# Tuning an antibody against a Streptomyces sigma factor

The target was an ECF-subfamily RNA polymerase sigma-70 factor from Streptomyces, possibly just one domain of it. The binder was an antibody Fv, with its heavy chain (HC) and light chain (LC) each numbered sequentially.

Target: MHARIRAGDPDAFRELFRDHAQLVYRHAVRTTGDWSAAEDVVSLTFLEAWRLRGKLRDEGASPRPWLMGIAVDDLVREPIR

Starting design: VH: QVQLVQSGAEVKKPGASVKVSCKASGYTFTDYNISWVRQAPGQGLEWMGVIGYRGRAVYAQKLQGRVTMTTDTSTSTAYMELRSLRSDDTAVYYCARLPHGILDVWGQGTTVTVSS VL: DIQMTQSPSSLSASVGDRVTITCRASEDIDEALSWYQQKPGKAPKLLIYAASYLQTGVPSRFSGSGSGTDFTLTISSLQPEDFATYYCQQFYGLLTFGQGTKLEIK

Here is the predicted structure of the unmutated complex.
Amino acid sequence: MHARIRAGDPDAFRELFRDHAQLVYRHAVRTTGDWSAAEDVVSLTFLEAWRLRGKLRDEGASPRPWLMGIAVDDLVREPIR
Amino acid sequence: QVQLVQSGAEVKKPGASVKVSCKASGYTFTDYNISWVRQAPGQGLEWMGVIGYRGRAVYAQKLQGRVTMTTDTSTSTAYMELRSLRSDDTAVYYCARLPHGILDVWGQGTTVTVSS
Amino acid sequence: DIQMTQSPSSLSASVGDRVTITCRASEDIDEALSWYQQKPGKAPKLLIYAASYLQTGVPSRFSGSGSGTDFTLTISSLQPEDFATYYCQQFYGLLTFGQGTKLEIK
């Protein structure tokens, strides 16, 4: 899976979103306290994950800490909308 | 080489304000957020907040209302201002680069002493 | 806020010892935890990120493990330069640190 994400496989990235978006959303709600702001953080997080896909390193490791770290960065990033 | 260089030590009276600077070099300033962390004498590390290069910031709840973080992208410099100083604000103040929730490069620290 | 509790608060050990320091989160933080080393008068230095990943340039005698609420930092064979204070830090929510563990030479 990680190799497919690094290669830019859209199906692997769709799986990444499907499997982890709820976790990122819960993190975003906790840190922002606002459902609308949390949606922005989730969208920015997965957009940024796509941009940084070449940096996803460990094949045996969960992508969750990597995604959560990007979500922390996104707290101070400009919303898409 | 990635480096964060902070302004010099400060001695302040209670009720005053302090503004600490953090100049970044060796990387593209706009690629990473800057976080501030302080450490009272003999105590542990306390996270203060994070600032993005466009000026949006999130602060620790304890400090909300007393702290302002800013950036100047033309000089690759982050700033932290703490107002209404008390003696328990005496600490070393660090800036650190925050890639993905991780504090990977730290400034040398700025000692702020608040005494009457 | 997510509270991080380190144990022990301090310990004494000899060069060559295996040392284990623990960090407990007040709630499930997945693997969103980092470890830092701080020597007196110096800024903290990143050792381990995301529970188990070794930062570049950190000796392989350092390792981290854990997920959820319970995490460990292990030094497999203690060296003289490892006497320092160690902090855990979570990034699951707004960042918080453990209170620190001071490692002293016996």
């Amino acid at each position: 899976m990680h190799a497919r994400i690094r290669a830019g496989d859209p199906d692997a990235f769709r799986e990444l979103f499907r499997d982890h978006a709820q976790l990122v959303y819960r993190h975003a709600v906790r840190t922002t306290g606002d459902w609308s702001a949390a949606e922005d953080v989730v969208s920015l997080t997965f957009l940024e994950a796509w941009r940084l896909r070449g940096k996803l390193r460990d094949e045996g490791a969960s992508p969750r800490p990597w995604l959560m770290g990007i979500a922390v960065d996104d707290l101070v990033r400009e919303p898409i909308r | 080489q990635v480096q964060l260089v902070q302004s010099g030590a400060e001695v302040k009276k209670p009720g005053a304000s302090v503004k600490v600077s953090c100049k970044a070099s060796g990387y593209t300033f706009t690629d990473y957020n800057i976080s501030w962390v302080r450490q009272a004498p003999g105590q542990g590390l306390e996270w203060m907040g994070v600032i993005g290069y466009r000026g949006r910031a999130v602060y620790a709840q304890k400090l909300q209302g007393r702290v302002t973080m800013t950036t100047d992208t033309s000089t690759s410099t982050a700033y932290m201002e703490l107002r209404s100083l008390r003696s328990d604000d005496t600490a070393v103040y660090y800036c650190a680069r925050l890639p993905h929730g991780i504090l990977d490069v730290w400034g040398q620290g700025t000692t702020v002493t608040v005494s009457s | 806020d997510i509270q991080m509790t380190q144990s022990p608060s301090s310990l004494s050990a000899s060069v060559g010892d295996r040392v284990t320091i623990t960090c407990r989160a007040s709630e499930d933080i997945d693997e969103a935890l980092s470890w830092y080393q701080q020597k007196p008068g110096k800024a903290p230095k990143l050792l381990i990120y995301a529970a188990s990943y070794l930062q570049t340039g950190v000796p392989s005698r350092f390792s981290g493990s854990g997920s959820g609420t319970d995490f460990t930092l292990t030094i497999s064979s203690l060296q003289p330069e490892d006497f320092a204070t160690y902090y855990c830090q979570q990034f699951y929510g707004l960042l918080t640190f453990g209170q620190g563990t001071k490692l002293e030479i016996k």

The site spanned helical surfaces around His27, Arg30 and Thr31 and from Arg64 to Val76, plus neighbouring loops. Residues without an HC or LC label belong to the target.

Every structure and outcome here was computed, and nothing was measured. Each variant was built on the incumbent, the best design so far, and compared with it.

## 1. HC R56K + HC A57R

This variant's predicted affinity seemed about the same as the starting design's. In CDR-H2, HC Lys56 still packed against Val76 but lost the arginine's hydrogen bonds to the Leu75 and Arg77 backbone. Position 57 only grazed Val76 either way. The lost bonds may have mattered little, or new packing of HC Val50 on Val76 may have compensated. The starting design stayed.

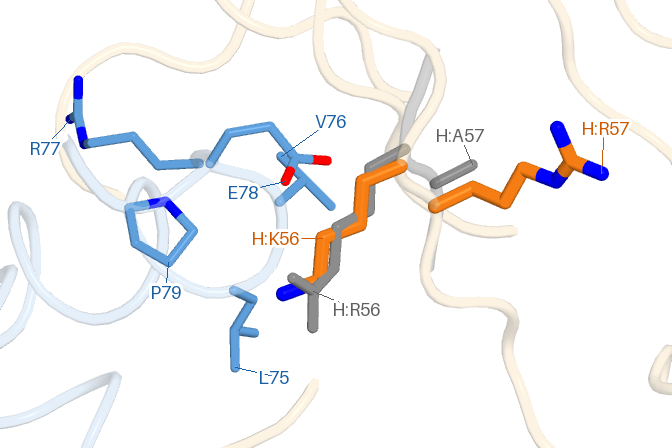
HC R56K + HC A57R near Leu75, Val76 and Arg77, with old side chains gray, new ones orange and target residues blue. Here and below, any dashes link polar atoms that lie close in one sampled model; the text counts only contacts that most of the models share.

## 2. LC E31T + LC L94Y

These mutations were predicted to reduce affinity and were dropped. The shorter LC Thr31 largely gave up the glutamate's packing on Pro65. LC Tyr94 kept the leucine's contact with the target's Thr31 and added a hydrogen bond to its backbone, evidently not enough to make the pair worthwhile.

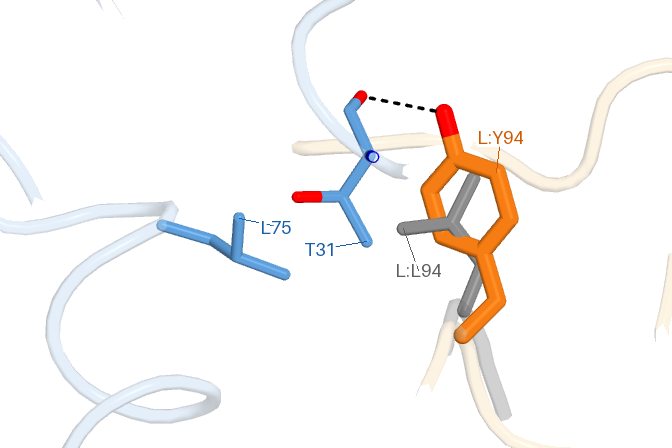
LC L94Y beside the target's Thr31 and Leu75.

## 3. HC L98D + LC D30T

Here predicted binding went sharply down, and no reliable pose emerged. LC Asp30 had formed a salt bridge with Arg64, which neutral threonine cannot do. HC Leu98 had sat at the edge of Val72 and Asp73, where an aspartate risked charge repulsion. Either could explain the result, and neither was kept.

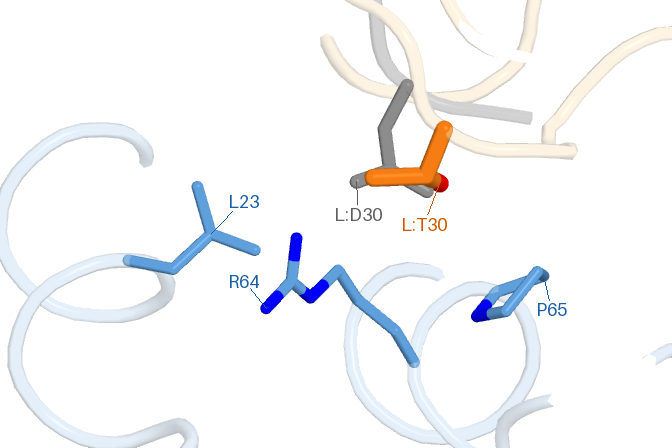
LC D30T near Leu23, Arg64 and Pro65.

## 4. HC R56Y + LC G93L

Modelled affinity appeared unchanged, so the incumbent stood. HC Tyr56 traded backbone hydrogen bonds for packing across Val76, Glu78 and Pro79, while LC Leu93 settled against His27 and Arg30, which glycine had only brushed. Losses elsewhere, including LC Tyr92's backbone hydrogen bond to His27, may have cancelled the gains.

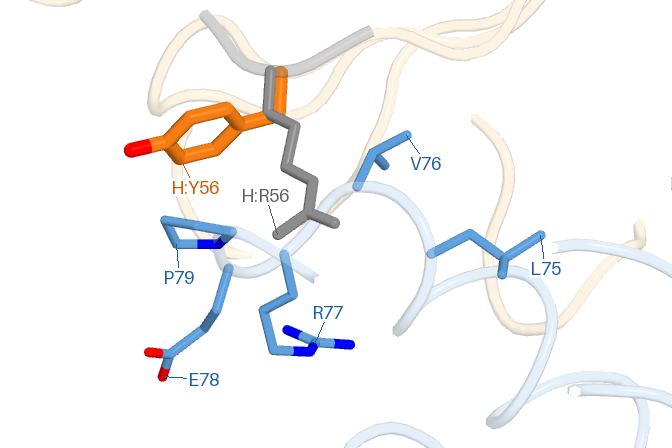
HC R56Y alongside Val76, Glu78 and Pro79.

## 5. LC Y53N + LC Y92D

This pair was predicted to enhance affinity and became the incumbent. In CDR-L3, LC Tyr92 had packed on Leu23 and Met68; aspartate instead formed a salt bridge with Arg64. LC Asn53 gave up the tyrosine's contact with Ala61 and just reached Glu59.

CDR-L1 also rearranged its contacts. LC Asp28 hydrogen-bonded to Arg64 through its backbone, LC Asp30 swapped its Arg64 salt bridge for a hydrogen bond to Ser62, and LC Ala32 met Pro65, while LC Glu27 lost its bridge to Arg30. The benefit may have come from this overall refit.

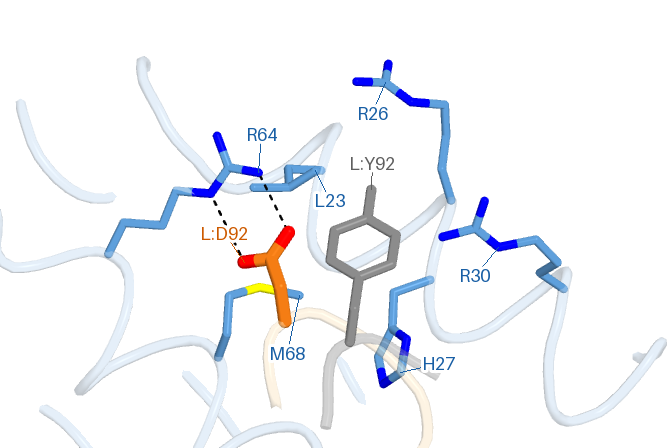
LC Y92D among Leu23, His27, Arg64 and Met68.

## 6. HC G101S + LC A32E

For this variant, predicted binding fell steeply, with no dependable pose. HC Gly101, in CDR-H3, had lain close to Gly69, Val72 and Asp73, and LC Ala32 had rested on Pro65. Both mutations added bulk next to the helix, so crowding was a plausible cause. Both were discarded.

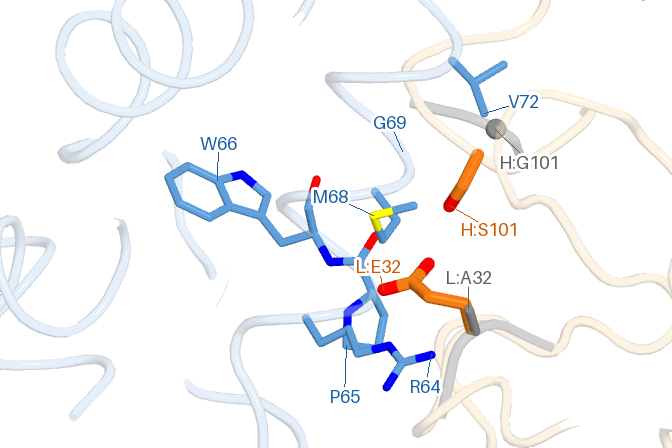
HC G101S + LC A32E laid onto the earlier design's pose, near Pro65, Gly69 and Val72.

## 7. HC R54S + HC A57S

Computed affinity looked much like the incumbent's, which stayed. HC Ser54 packed on Glu78 as the arginine had, and HC Ser57 remained marginal to Val76. The arginine had made no salt bridge with Glu78, perhaps explaining why its charge seemed dispensable.

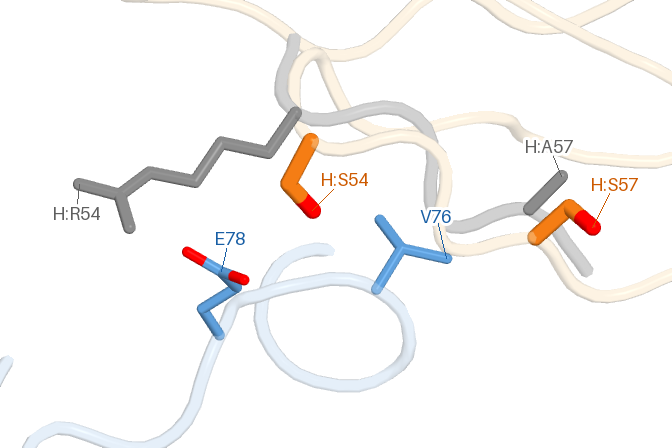
HC R54S + HC A57S near Val76 and Glu78.

## 8. HC G101H + LC N53K

These mutations were predicted to reduce affinity greatly and were dropped. LC Lys53 packed on Glu59, but HC His101 made only glancing contact with Pro65 and Gly69. HC Asn33 and HC Arg56 lost hydrogen bonds to the target backbone, and HC His100 came off Ile70, suggesting that the larger residue at 101 had displaced the heavy chain.

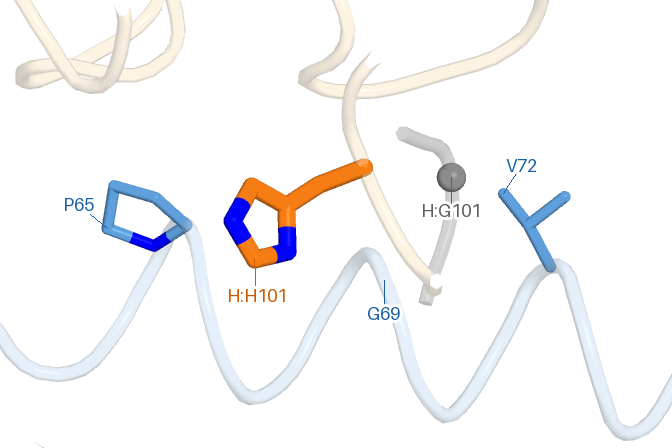
HC G101H facing Pro65, Gly69 and Val72.

## 9. HC G52N + HC V58K

The predicted direction for binding was downward, so the incumbent remained. HC Asn52 went beyond glycine's faint contact, packing on Val76 and hydrogen-bonding to its backbone and to Glu78. HC Lys58 abandoned the valine's packing on Leu75 and Val76 for a hydrogen bond to the Thr31 backbone. The contacts did not clearly explain the decline.

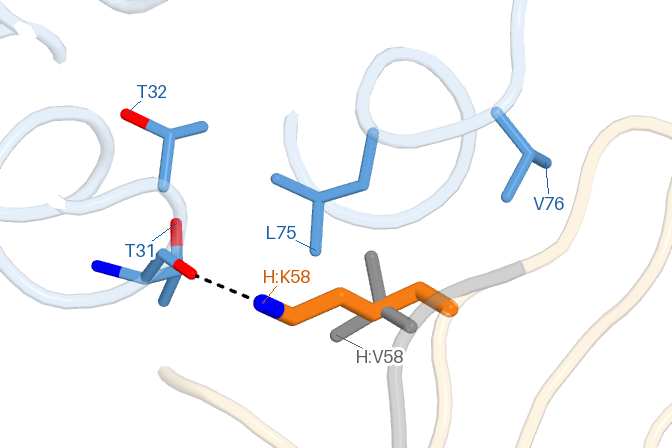
HC V58K near Thr31, Leu75 and Val76.

## 10. HC A57Y + HC G101E

This variant's predicted affinity appeared far lower, and it was discarded without a trustworthy pose. HC position 57, at the fringe of Val76, had already tolerated arginine and serine. Suspicion therefore fell on HC Glu101, which put bulk and negative charge where glycine had approached Gly69 and Asp73.

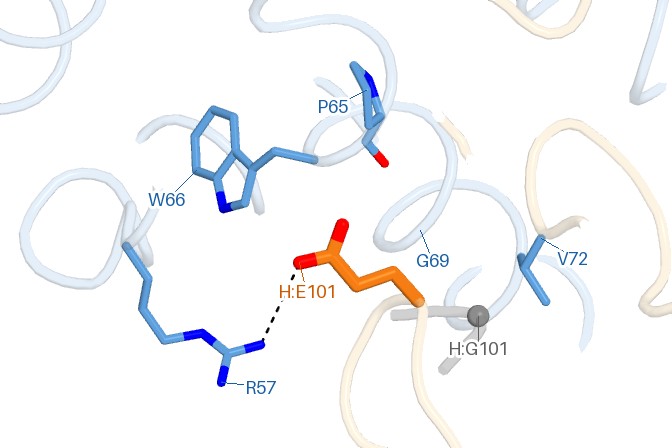
HC G101E near Pro65, Gly69 and Val72.

## 11. LC D92E + LC G93L

This pair was predicted to strengthen binding and was carried forward. One methylene longer than aspartate, LC Glu92 kept the Arg64 salt bridge while packing on Met68 and His27 and hydrogen-bonding to the latter. LC Leu93 again lay against His27 and Arg30. LC Glu27 regained its bridge to Arg30 and LC Asp28 formed one with Arg64, although HC Arg56 lost its bond to Arg77.

Since LC G93L had brought no net gain in variant 4, the glutamate's reach, or the combination, probably mattered.

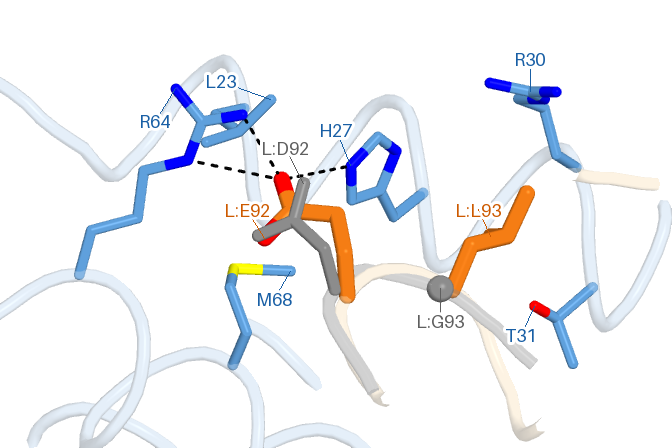
LC D92E + LC G93L against His27, Arg30, Arg64 and Met68.

## 12. LC E27G + LC E92H

Modelled binding dropped a long way, and the incumbent held. LC Gly27 could not pair with Arg30. LC His92 retained the His27 contacts but lost Met68 and the Arg64 salt bridge. LC Asp28 also let go of Arg64, though LC Asp30 picked it up. Removing acids from opposite these arginines probably cost much of their electrostatic attraction.

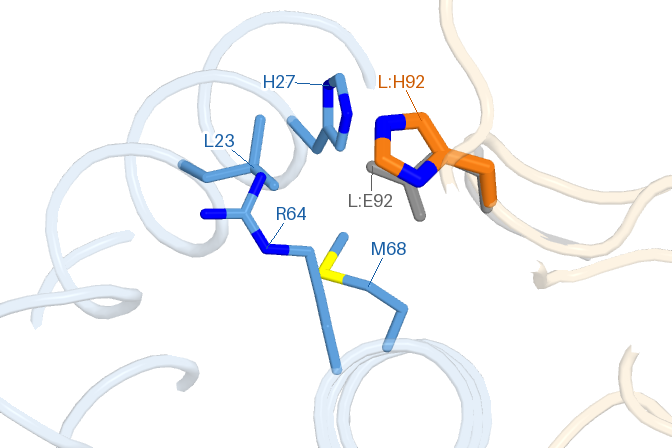
LC E92H near His27, Arg64 and Met68.

## 13. HC G101K + LC E27D

Predicted affinity seemed far below the incumbent's, and neither mutation was kept. LC Asp27 preserved the charge but was apparently too short to hold Arg30. HC Lys101 only skimmed Glu59, Pro65, Trp66 and Gly69, while HC Asn33 and the HC His100 backbone lost hydrogen bonds to Asp73. New light-chain contacts around Glu59 and Gly60 did not make up for this.

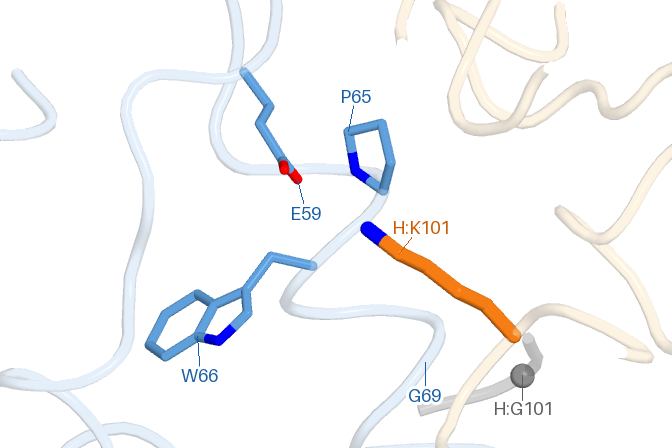
HC G101K near Glu59, Pro65, Trp66 and Gly69.

## 14. HC V58K + LC F91Y

These mutations were predicted to improve affinity and gave a new incumbent. HC Lys58 again exchanged hydrophobic packing for a hydrogen bond to the Thr31 backbone. LC Tyr91 stayed on Pro65 but lost the phenylalanine's contact with Gly69. Elsewhere, LC Tyr49 gained packing on Asp58 and LC Leu93 on Thr31, while HC Asn33 left Val76 and HC Arg56 released the Leu75 backbone.

HC V58K had also appeared in variant 9, with a different partner and background, so its own contribution remained unresolved.

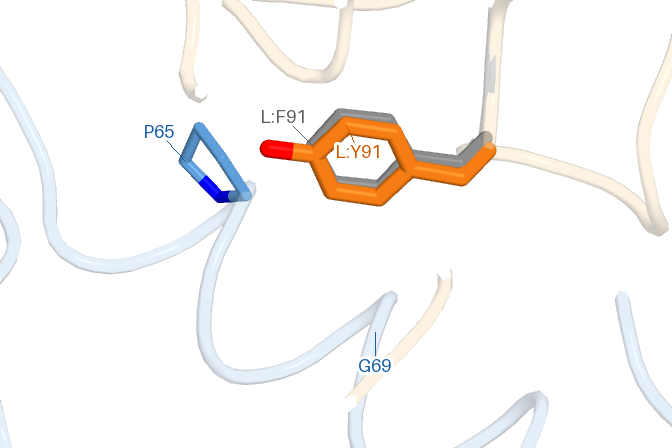
LC F91Y beside Pro65 and Gly69.

## 15. HC N33I + LC A32L

The computed trend in binding was steeply downward, and the pair was dropped. In CDR-H1, HC Ile33 packed on Asp73 and Val76 but could not replace the asparagine's hydrogen bond to the Asp73 backbone. LC Leu32 extended from Pro65 to Met68, while LC Asp28 lost its Arg64 bridge and LC Asp30 gained one. Extra hydrophobic contact seemed a poor exchange for the earlier fit.

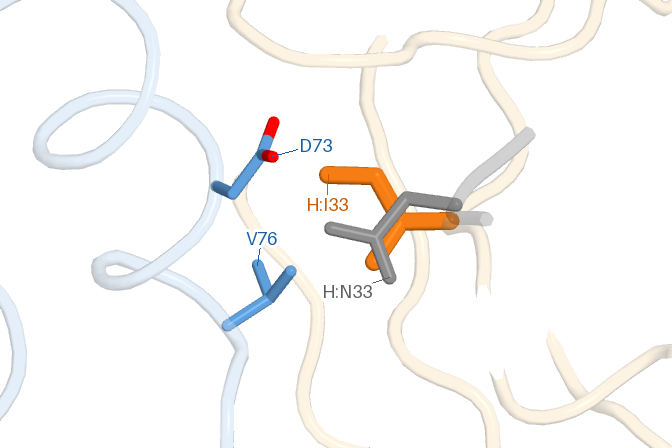
HC N33I against Asp73 and Val76.

## 16. HC N33K + LC A50S

Modelled affinity appeared much lower, leaving the incumbent in place. LC Ser50 added a hydrogen bond to Asp58, which alanine had hardly reached. HC Lys33 packed on Asp73 and Val76 without forming a salt bridge and, like isoleucine, lost the backbone hydrogen bond. That shared loss pointed to a role for the asparagine's amide.

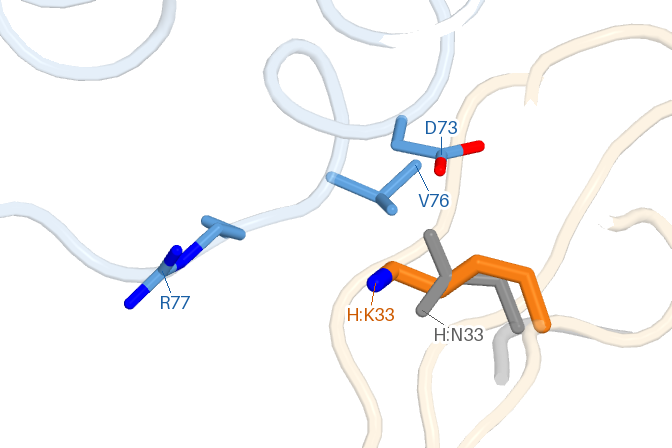
HC N33K near Asp73, Val76 and Arg77.

## What this target wants

The best design was variant 14, carrying HC V58K + LC Y53N + LC F91Y + LC Y92E + LC G93L. It had a confidently modelled interface and was predicted to bind far better than the start.

Final design: VH: QVQLVQSGAEVKKPGASVKVSCKASGYTFTDYNISWVRQAPGQGLEWMGVIGYRGRAKYAQKLQGRVTMTTDTSTSTAYMELRSLRSDDTAVYYCARLPHGILDVWGQGTTVTVSS VL: DIQMTQSPSSLSASVGDRVTITCRASEDIDEALSWYQQKPGKAPKLLIYAASNLQTGVPSRFSGSGSGTDFTLTISSLQPEDFATYYCQQYELLLTFGQGTKLEIK

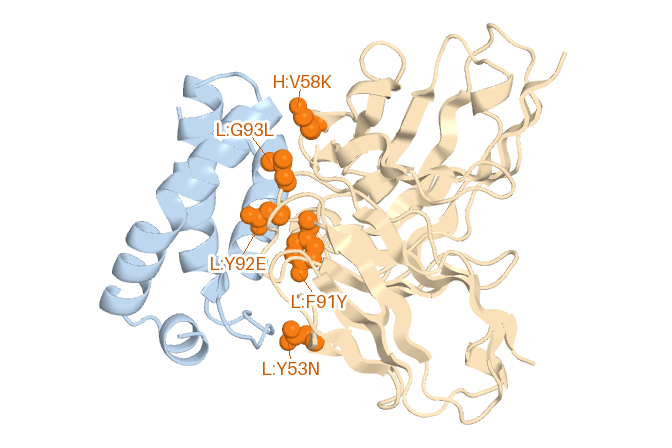
The final complex, with the target pale blue, the binder pale orange and side chains that differ from the start as orange spheres.

The predictions favored light-chain acids long enough to reach the target's arginines: LC Glu27 for Arg30, and LC Asp28 and Glu92 for Arg64. LC Leu93 supplied hydrophobic packing across His27, Arg30 and Thr31, while a small LC Ala32 and an aromatic LC Tyr91 rested on Pro65. LC Asn53 and HC Lys58 offered hydrogen bonds to the Glu59 and Thr31 backbone.

On the heavy chain, they favored keeping the polar HC Asn33 and His100 hydrogen-bonded to Asp73, with no side chain at HC Gly101. HC positions 54, 56 and 57 looked more forgiving.

The changes to avoid were replacing HC Gly101 or Asn33, enlarging LC Ala32, and stripping or shortening the acids facing the arginines. Because mutations always came in pairs, these remained inferences, best supported where different substitutions at one position fared alike.